# Fitting a helical minibinder to a Dyella response regulator

Acidic side chains are costly to strip of water, while exposed leucines favor a nonpolar cover. This site on a Dyella response regulator presented both: a helix bearing Asp34, Asp37 and Glu40, beside a strand bearing Leu45, Leu47 and Leu48. A 67-residue minibinder had to accommodate the two chemistries at once.

Target: MNRADVHALNIMAVPSIPLSCALVLEDDLPVAADLCDAIESEGLLTLLVSVNDSSGAVSLIRQDHLLAVAVVDISHPRSTTYAMMDLLRAEGVPTVCVSTDPSISLSGPYASLPLFTKPLDFCGLQRIMRDIAVKRGHEAALGGARSCG

Starting binder: SEIEEILQSLIISFIEYYRKIRQKLRKARHDHSREEREELAEALKSATAFLFILLRAARFIYARLSQ

The predicted pose of the binder on its target:
Amino acid sequence: MNRADVHALNIMAVPSIPLSCALVLEDDLPVAADLCDAIESEGLLTLLVSVNDSSGAVSLIRQDHLLAVAVVDISHPRSTTYAMMDLLRAEGVPTVCVSTDPSISLSGPYASLPLFTKPLDFCGLQRIMRDIAVKRGHEAALGGARSCG
Amino acid sequence: SEIEEILQSLIISFIEYYRKIRQKLRKARHDHSREEREELAEALKSATAFLFILLRAARFIYARLSQ
Repeated sequence: MNRADVHALNIMAVPSIPLSCALVLEDDLPVAADLCDAIESEGLLTLLVSVNDSSGAVSLIRQDHLLAVAVVDISHPRSTTYAMMDLLRAEGVPTVCVSTDPSISLSGPYASLPLFTKPLDFCGLQRIMRDIAVKRGHEAALGGARSCG
Repeated sequence: SEIEEILQSLIISFIEYYRKIRQKLRKARHDHSREEREELAEALKSATAFLFILLRAARFIYARLSQ
């Protein structure tokens, strides 16, 4: 561990806000790794969970103030996929969708969610992540960075 | 303070380990057998679970220190 690594942790964690995290629900692991790298380049730590590991995803989503955003693959949606999206909405976690199907459209409570089709345009995704990371940093600076205890 | 430093060091080290697994997984498409890719995927799942435990511990300690 070098000095830059220690400095990065001091920026992210203590005593203001431990970490701003992004949940990534994507089963295509090379794509998931690319997503995680793109998101982390904008200052969020990614937590990659299989779409099929519903108990793991639920635990993360229910952890208060842990997730700044979620990225959900809806290419082959299952009942668990929609259950996770319902839970994300209920917990107030901003959600971004990705899909292999260019004809897919979101409806109902999800109609306004950003949707990126594969092969992914990381520029647009990274812009969203940057905006979220900046907003979380600004809120931390106003409240958490000055920790009144 | 020593506990905070130890926890910070563990979190930094584990984040680097987690990122290295992801890098290997991204590159494994062309260079690894199916079995090797499955092992990396399981390693990634385990690393994510452990990272979550570390993050929860850090948040718990932070909350107590802020009281």

All structures and binding changes here were computed, not measured. Each round mutated the binder's baseline, the best design up to that point.

## Round 1: Arg29 and Tyr62

Arginine 29 to histidine was paired with tyrosine 62 to arginine. Arg29 had rested on target Pro30, while Tyr62 had no lasting contact. Predicted binding was essentially unchanged, and neither mutation was kept. His29 still met Pro30, and Arg62 reached target Leu19 without evident benefit.

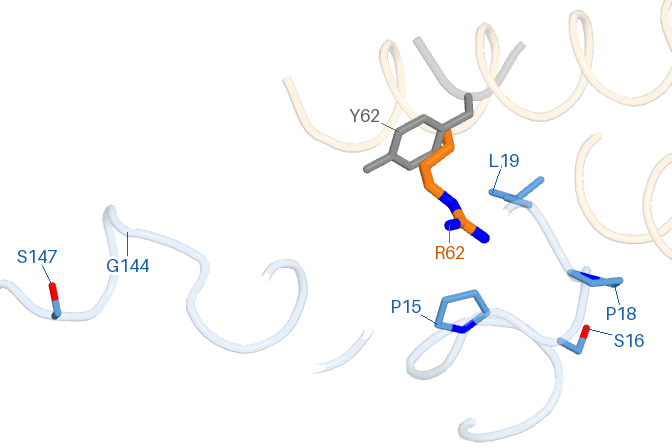
Tyrosine 62 to arginine near target Pro15 and Leu19, with the old side chain gray, the new orange and target residues blue. These views use one predicted model apiece and draw its polar contacts as dashes; a bond that most other predictions lack is treated as absent in the text.

## Round 2: Arg26 and Arg56

Next came arginine 26 to lysine and arginine 56 to leucine. The former had salt-bridged target Asp34 and Asp37; the latter lay against target Gln63. The variant was predicted to bind more tightly and became the baseline. In a shifted pose, Lys26 kept both bridges and added target Ala33, while Leu56 retained Gln63. Extra packing with the charge pairing intact may have helped.

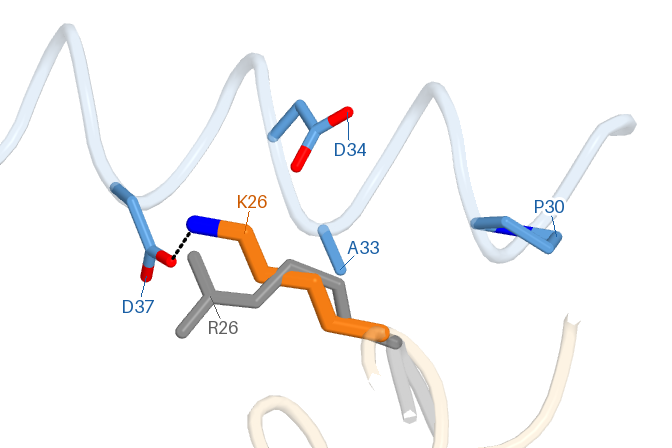
Arginine 26 to lysine beside target Ala33, Asp34 and Asp37.

## Round 3: Ile12, Arg19 and Arg59

This round combined isoleucine 12 to glutamate, arginine 19 to glutamine and arginine 59 to asparagine. On the target, Ile12 had touched Ile17, Arg19 had paired with Glu40, and Arg59 had met Leu66 and hydrogen-bonded to Asp64's backbone. Predicted binding was far weaker, with no reliable placement. Losing positive charge near an acidic surface was a plausible cause.

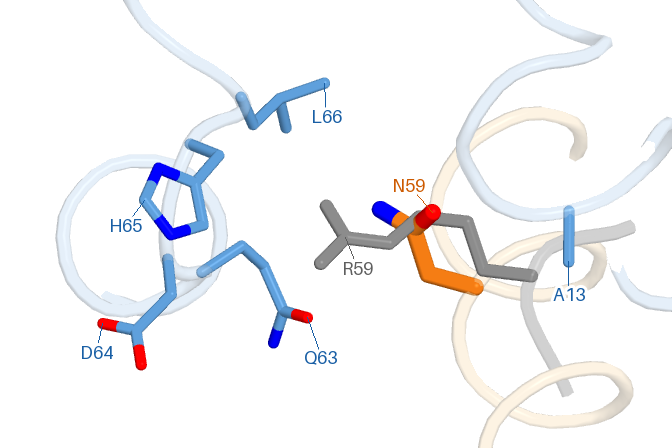
Arginine 59 to asparagine near target Asp64 and Leu66.

## Round 4: Leu55 and Arg59

Leucine 55 to valine, at a position touching target Leu47, accompanied arginine 59 to alanine, at the contact with target Asp64 and Leu66. The pair was predicted to be harmful. The binder shifted, with Val55 meeting target Leu47, Leu60 and Leu66, and Ala59 meeting Gln63. The new packing perhaps could not repay the lost backbone hydrogen bond.

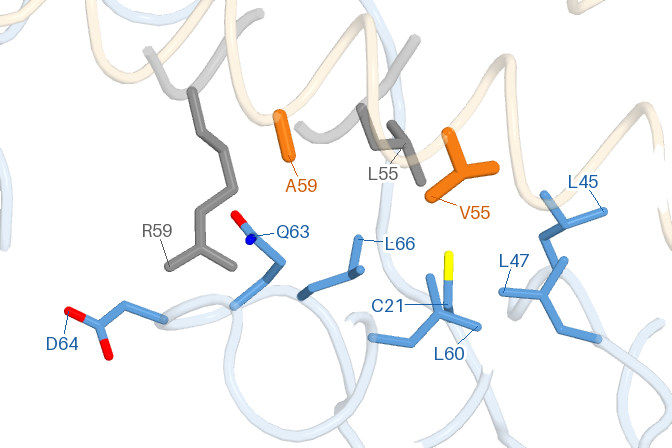
Leucine 55 to valine and arginine 59 to alanine among target Leu47, Asp64 and Leu66.

## Round 5: Ile11, Leu25 and Ser66

The mutations were isoleucine 11 to leucine, leucine 25 to arginine and serine 66 to isoleucine. These positions had touched target Ile17, Leu29 and, faintly, Asp5, respectively. The design was predicted to bind much more weakly. In the altered pose, Arg25 bridged target Asp37 and Glu40, while binder Arg19 lost Glu40. Arg25 may simply have competed for acids already paired, abandoning Leu29.

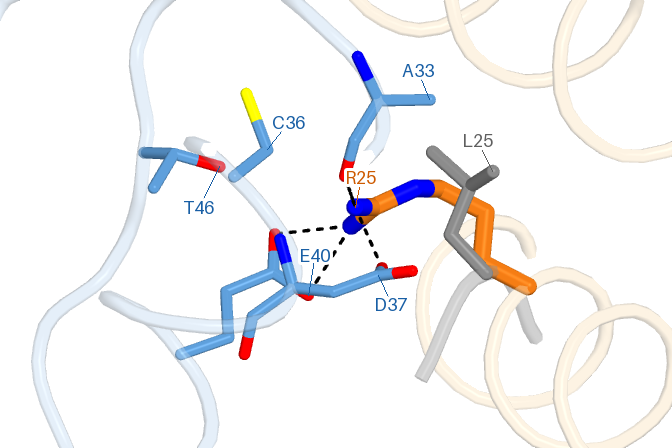
Leucine 25 to arginine near target Asp37 and Glu40, with the old binder overlaid on the new pose.

## Round 6: Ile15, Tyr18 and Arg29

Isoleucine 15 to threonine joined tyrosine 18 to methionine and arginine 29 to histidine. On the target, Ile15 had covered Leu45, Tyr18 had hydrogen-bonded to Thr46 and Leu48, and Arg29 had engaged Pro30 and Asp34. Predicted binding was stronger, and all three entered the baseline. The pose moved, His29 kept Pro30, and Thr15 and Met18 only grazed the target. These sparser contacts did not explain the gain.

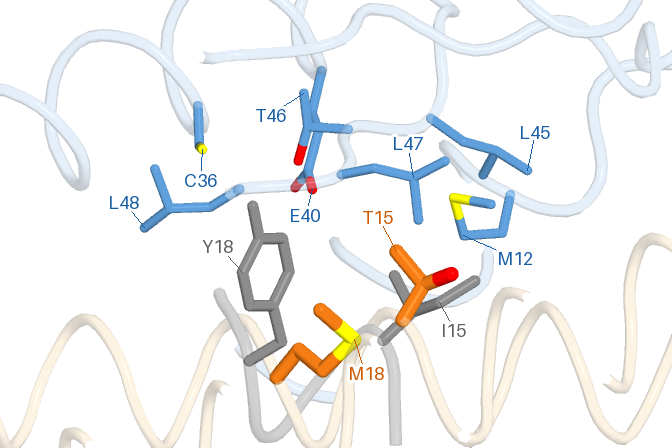
Tyrosine 18 to methionine and isoleucine 15 to threonine beside target Leu45 and Thr46.

## Round 7: Arg19 and Lys26

Arginine 19 to leucine came with lysine 26 to proline. Arg19 had only brushed target Asp37, whereas Lys26 lay across target Pro30 and Ala33 and bridged Asp34. The combination was predicted to be very harmful, and no dependable pose emerged. Proline cannot donate a backbone hydrogen bond, so it may have distorted the first helix besides removing the bridge.

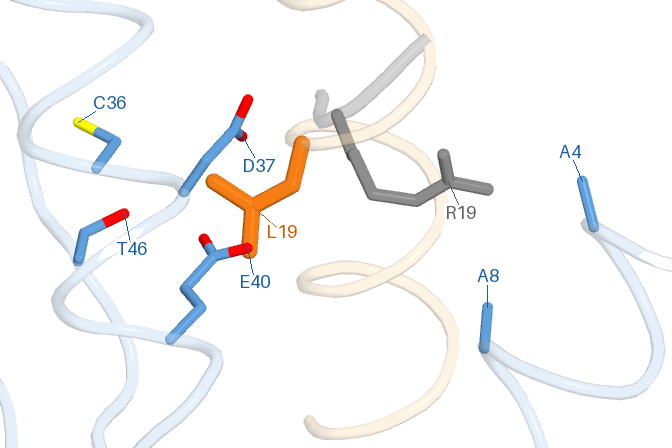
Arginine 19 to leucine near target Asp37 and Glu40, overlaid on the earlier pose.

## Round 8: Lys26 and His29

Lysine 26 to tryptophan and histidine 29 to leucine altered both residues on target Pro30, including the partner of target Asp34. Binding was predicted to be far weaker, with the placement uncertain. A bulky, neutral ring probably suited the aspartate poorly, though Leu29 in the binder may have contributed.

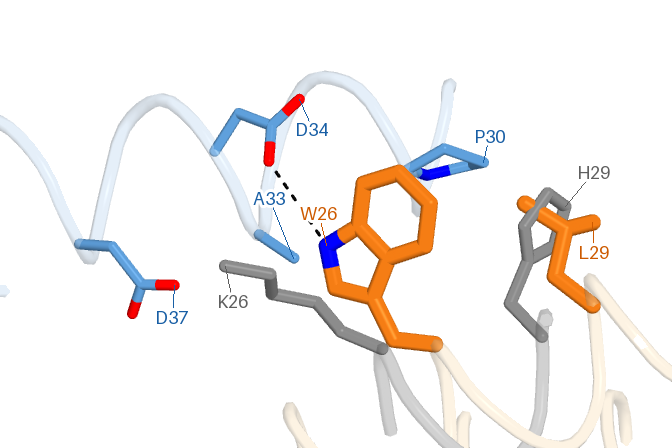
Lysine 26 to tryptophan and histidine 29 to leucine near target Pro30 and Asp34.

## Round 9: Ile11 and Arg22

Here the mutations were isoleucine 11 to methionine and arginine 22 to lysine. Ile11 had leaned on target Leu45; Arg22 had lain over target Ala33 and Cys36, bridging Asp37 and Glu40. The variant was predicted to bind far more weakly and lacked a convincing pose. Lysine preserved the charge, but perhaps could not span both acids like arginine's broad guanidinium group.

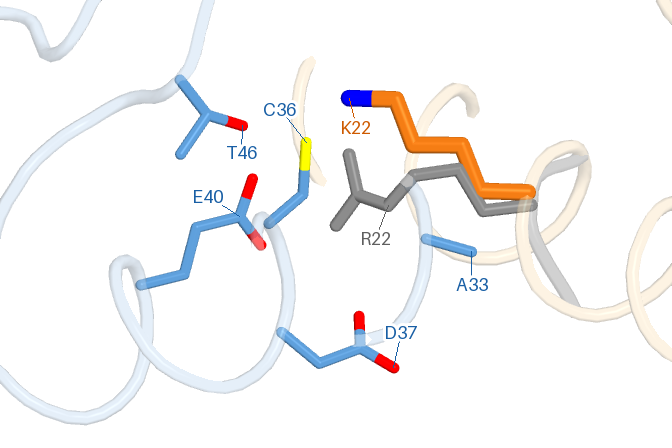
Arginine 22 to lysine near target Asp37 and Glu40, overlaid on the earlier pose.

## Round 10: Lys26 and Leu55

Lysine 26 to glutamate changed the partner of target Asp34, and leucine 55 to phenylalanine changed a residue nestled against target Cys21, Leu47 and Leu66. Predicted binding was much weaker, with no trustworthy arrangement. Repulsion between acids, crowding by the ring, or both could have been responsible.

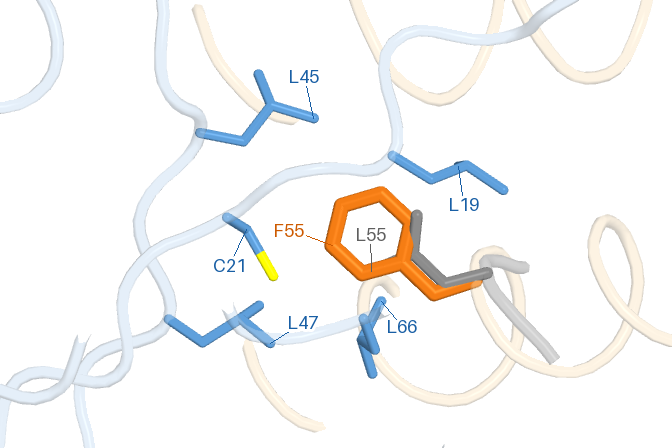
Leucine 55 to phenylalanine among target Cys21, Leu47 and Leu66.

## Round 11: Gln8 and Ser66

Glutamine 8 to glutamate was tried with serine 66 to tyrosine. Gln8 had skimmed target Ile17, and Ser66 had no persistent partner. The pair was predicted to be harmless but no improvement, so the baseline stood. Glu8 hydrogen-bonded to target Ser16, and Tyr66 reached target Pro15 and Ala13's backbone. Such peripheral contacts apparently added little.

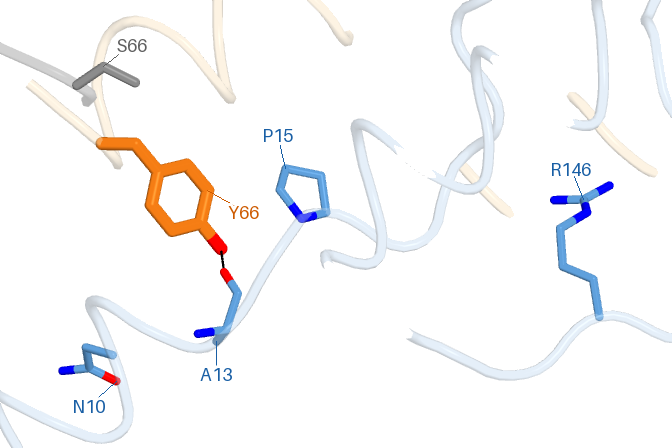
Serine 66 to tyrosine beside target Ala13 and Pro15.

## Round 12: Leu44, Leu51 and Arg59

The second helix received leucine 44 to valine, leucine 51 to serine and arginine 59 to lysine. On the target, Leu44 had grazed Leu48, Leu51 had covered Leu47, and Arg59 had held Asp64's backbone and Leu66. The set was predicted to be strongly harmful, leaving the pose unresolved. Serine may have uncovered the nonpolar strand, and lysine may have missed arginine's hydrogen bond.

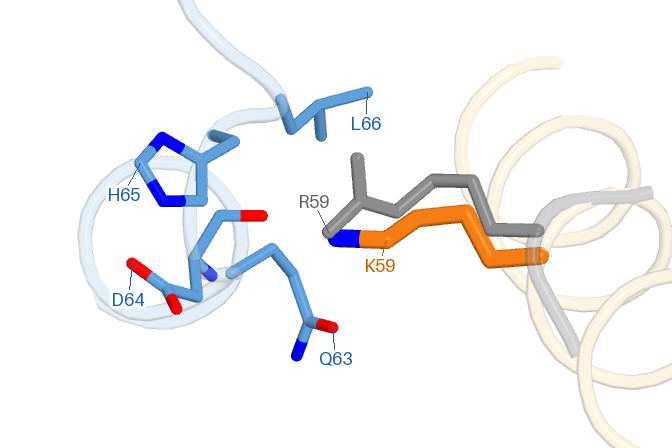
Arginine 59 to lysine near target Asp64 and Leu66, overlaid on the earlier pose.

## Round 13: Ile12, Leu25 and Lys26

Isoleucine 12 to histidine accompanied leucine 25 to phenylalanine and lysine 26 to tyrosine. The original residues had brushed target Ile17, covered Leu29 and bridged Asp34, respectively. Predicted binding was far weaker. The binder shifted, both aromatic rings met target Pro30, and His12 found no stable partner. Ring packing seemingly could not replace the salt bridge.

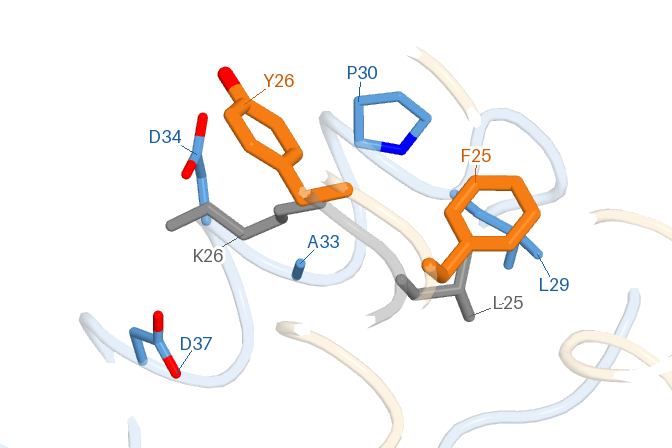
Lysine 26 to tyrosine and leucine 25 to phenylalanine near target Leu29, Pro30 and Asp34.

## Round 14: Arg22 and Arg59

Arginine 22 to histidine and arginine 59 to glutamine replaced the partners of target Asp37 and Glu40 and of Asp64's backbone. The design was predicted to bind much more weakly and could not be placed reliably. Both replacements were shorter and largely uncharged, probably leaving those groups unsatisfied.

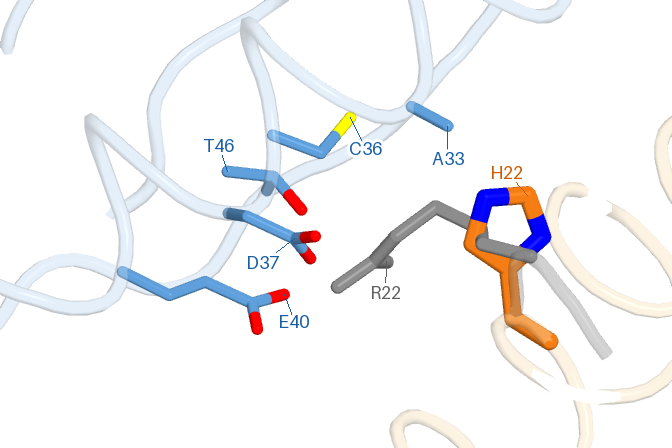
Arginine 22 to histidine near target Asp37 and Glu40, overlaid on the earlier pose.

## Round 15: Ser1 and Arg22

Serine 1 to asparagine, at a terminus without steady target contact, came with arginine 22 to valine, facing target Asp37 and Glu40. Predicted binding was far weaker, and the pose was doubtful. Valine, unable to pair with either acid, was the likelier cause.

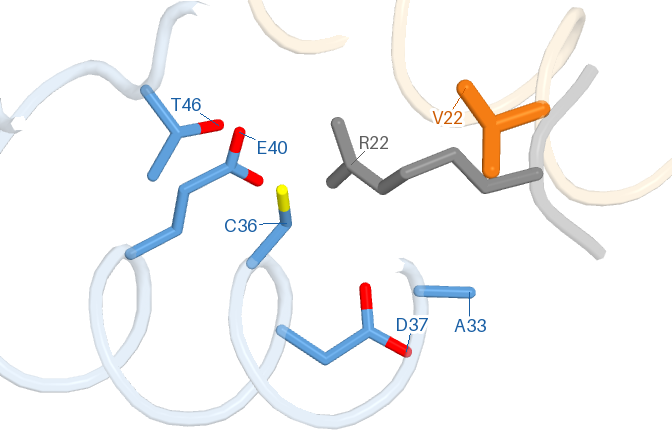
Arginine 22 to valine near target Cys36, Asp37 and Glu40, overlaid on the earlier pose.

## Round 16: Phe52 and Leu55

Phenylalanine 52 to valine joined leucine 55 to valine. Phe52 had spread across target Ser59, Leu60, Gln63 and Leu66, and Leu55 across Cys21, Leu47 and Leu66. This variant was predicted to bind more tightly and became the baseline. Val52 met target Leu47 and Leu60, Val55 kept Cys21, and Arg22 regained a hydrogen bond to target Thr46. Smaller side chains may have seated the helix better, although Val55 had also appeared in round 4's weaker design, with different neighbors.

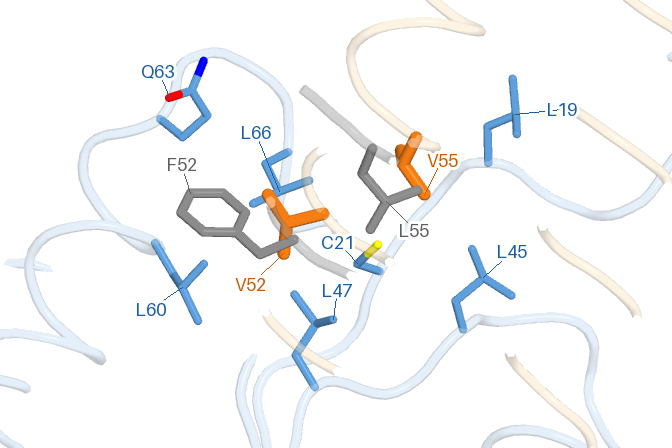
Phenylalanine 52 to valine and leucine 55 to valine near target Cys21, Leu47 and Leu60.

## Round 17: Ser1, Ala41 and Leu51

The mutations were serine 1 to histidine, alanine 41 to glutamate and leucine 51 to glutamine. Only Leu51 had contacted the target, lightly, at Thr46 and Leu47. Predicted binding was weaker. The pose shifted, Glu41 met target Leu29, Gln51 skimmed the strand, and binder Arg22 lost its bond to Thr46. Polar groups beside target leucines may have been a poor match.

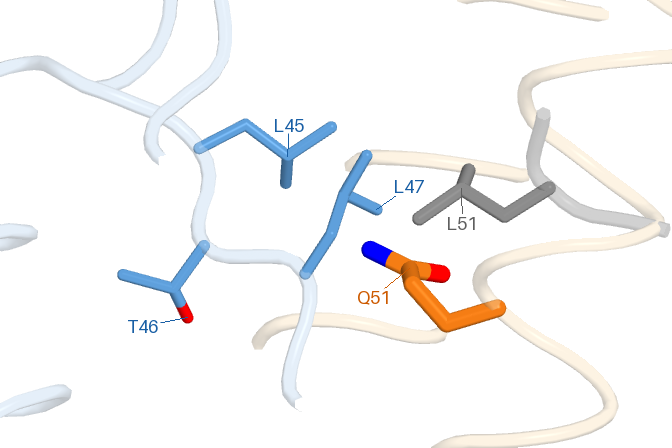
Leucine 51 to glutamine beside target Leu45, Thr46 and Leu47.

## What the predictions favored

The best design came from round 16, carrying the mutations of rounds 2, 6 and 16. It was predicted to bind far more tightly than the start, with a confidently modelled interface.

Final binder: SEIEEILQSLIISFTEYMRKIRQKLKKAHHDHSREEREELAEALKSATAFLVILVLAARFIYARLSQ

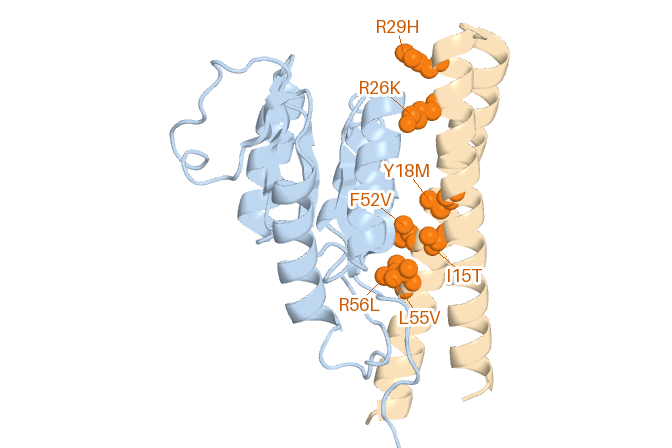
The final complex, with the target pale blue, the binder pale orange and mutated side chains as orange spheres.

Because mutations came in groups, individual preferences remained inferences. Along the target's acidic helix, the predictions favored long, positive binder side chains: Arg22 between Asp37 and Glu40, Arg19 at Glu40, and Lys26 at Asp34. Binder Leu25 and His29 covered the neighboring Leu29 and Pro30.

On the binder's second helix, they favored compact, nonpolar Val52 and Val55 against target Leu47, Leu60 and Cys21. Arg59 was also worth keeping, ending up hydrogen-bonded to the backbone of target Leu19 and His65.

The changes to avoid were any replacement of Arg22 or Arg59, even lysine, along with proline, aromatic or acidic residues at 26, extra bulk at 25 or 55, and polar residues at 51. Each appeared only in designs predicted to bind more weakly.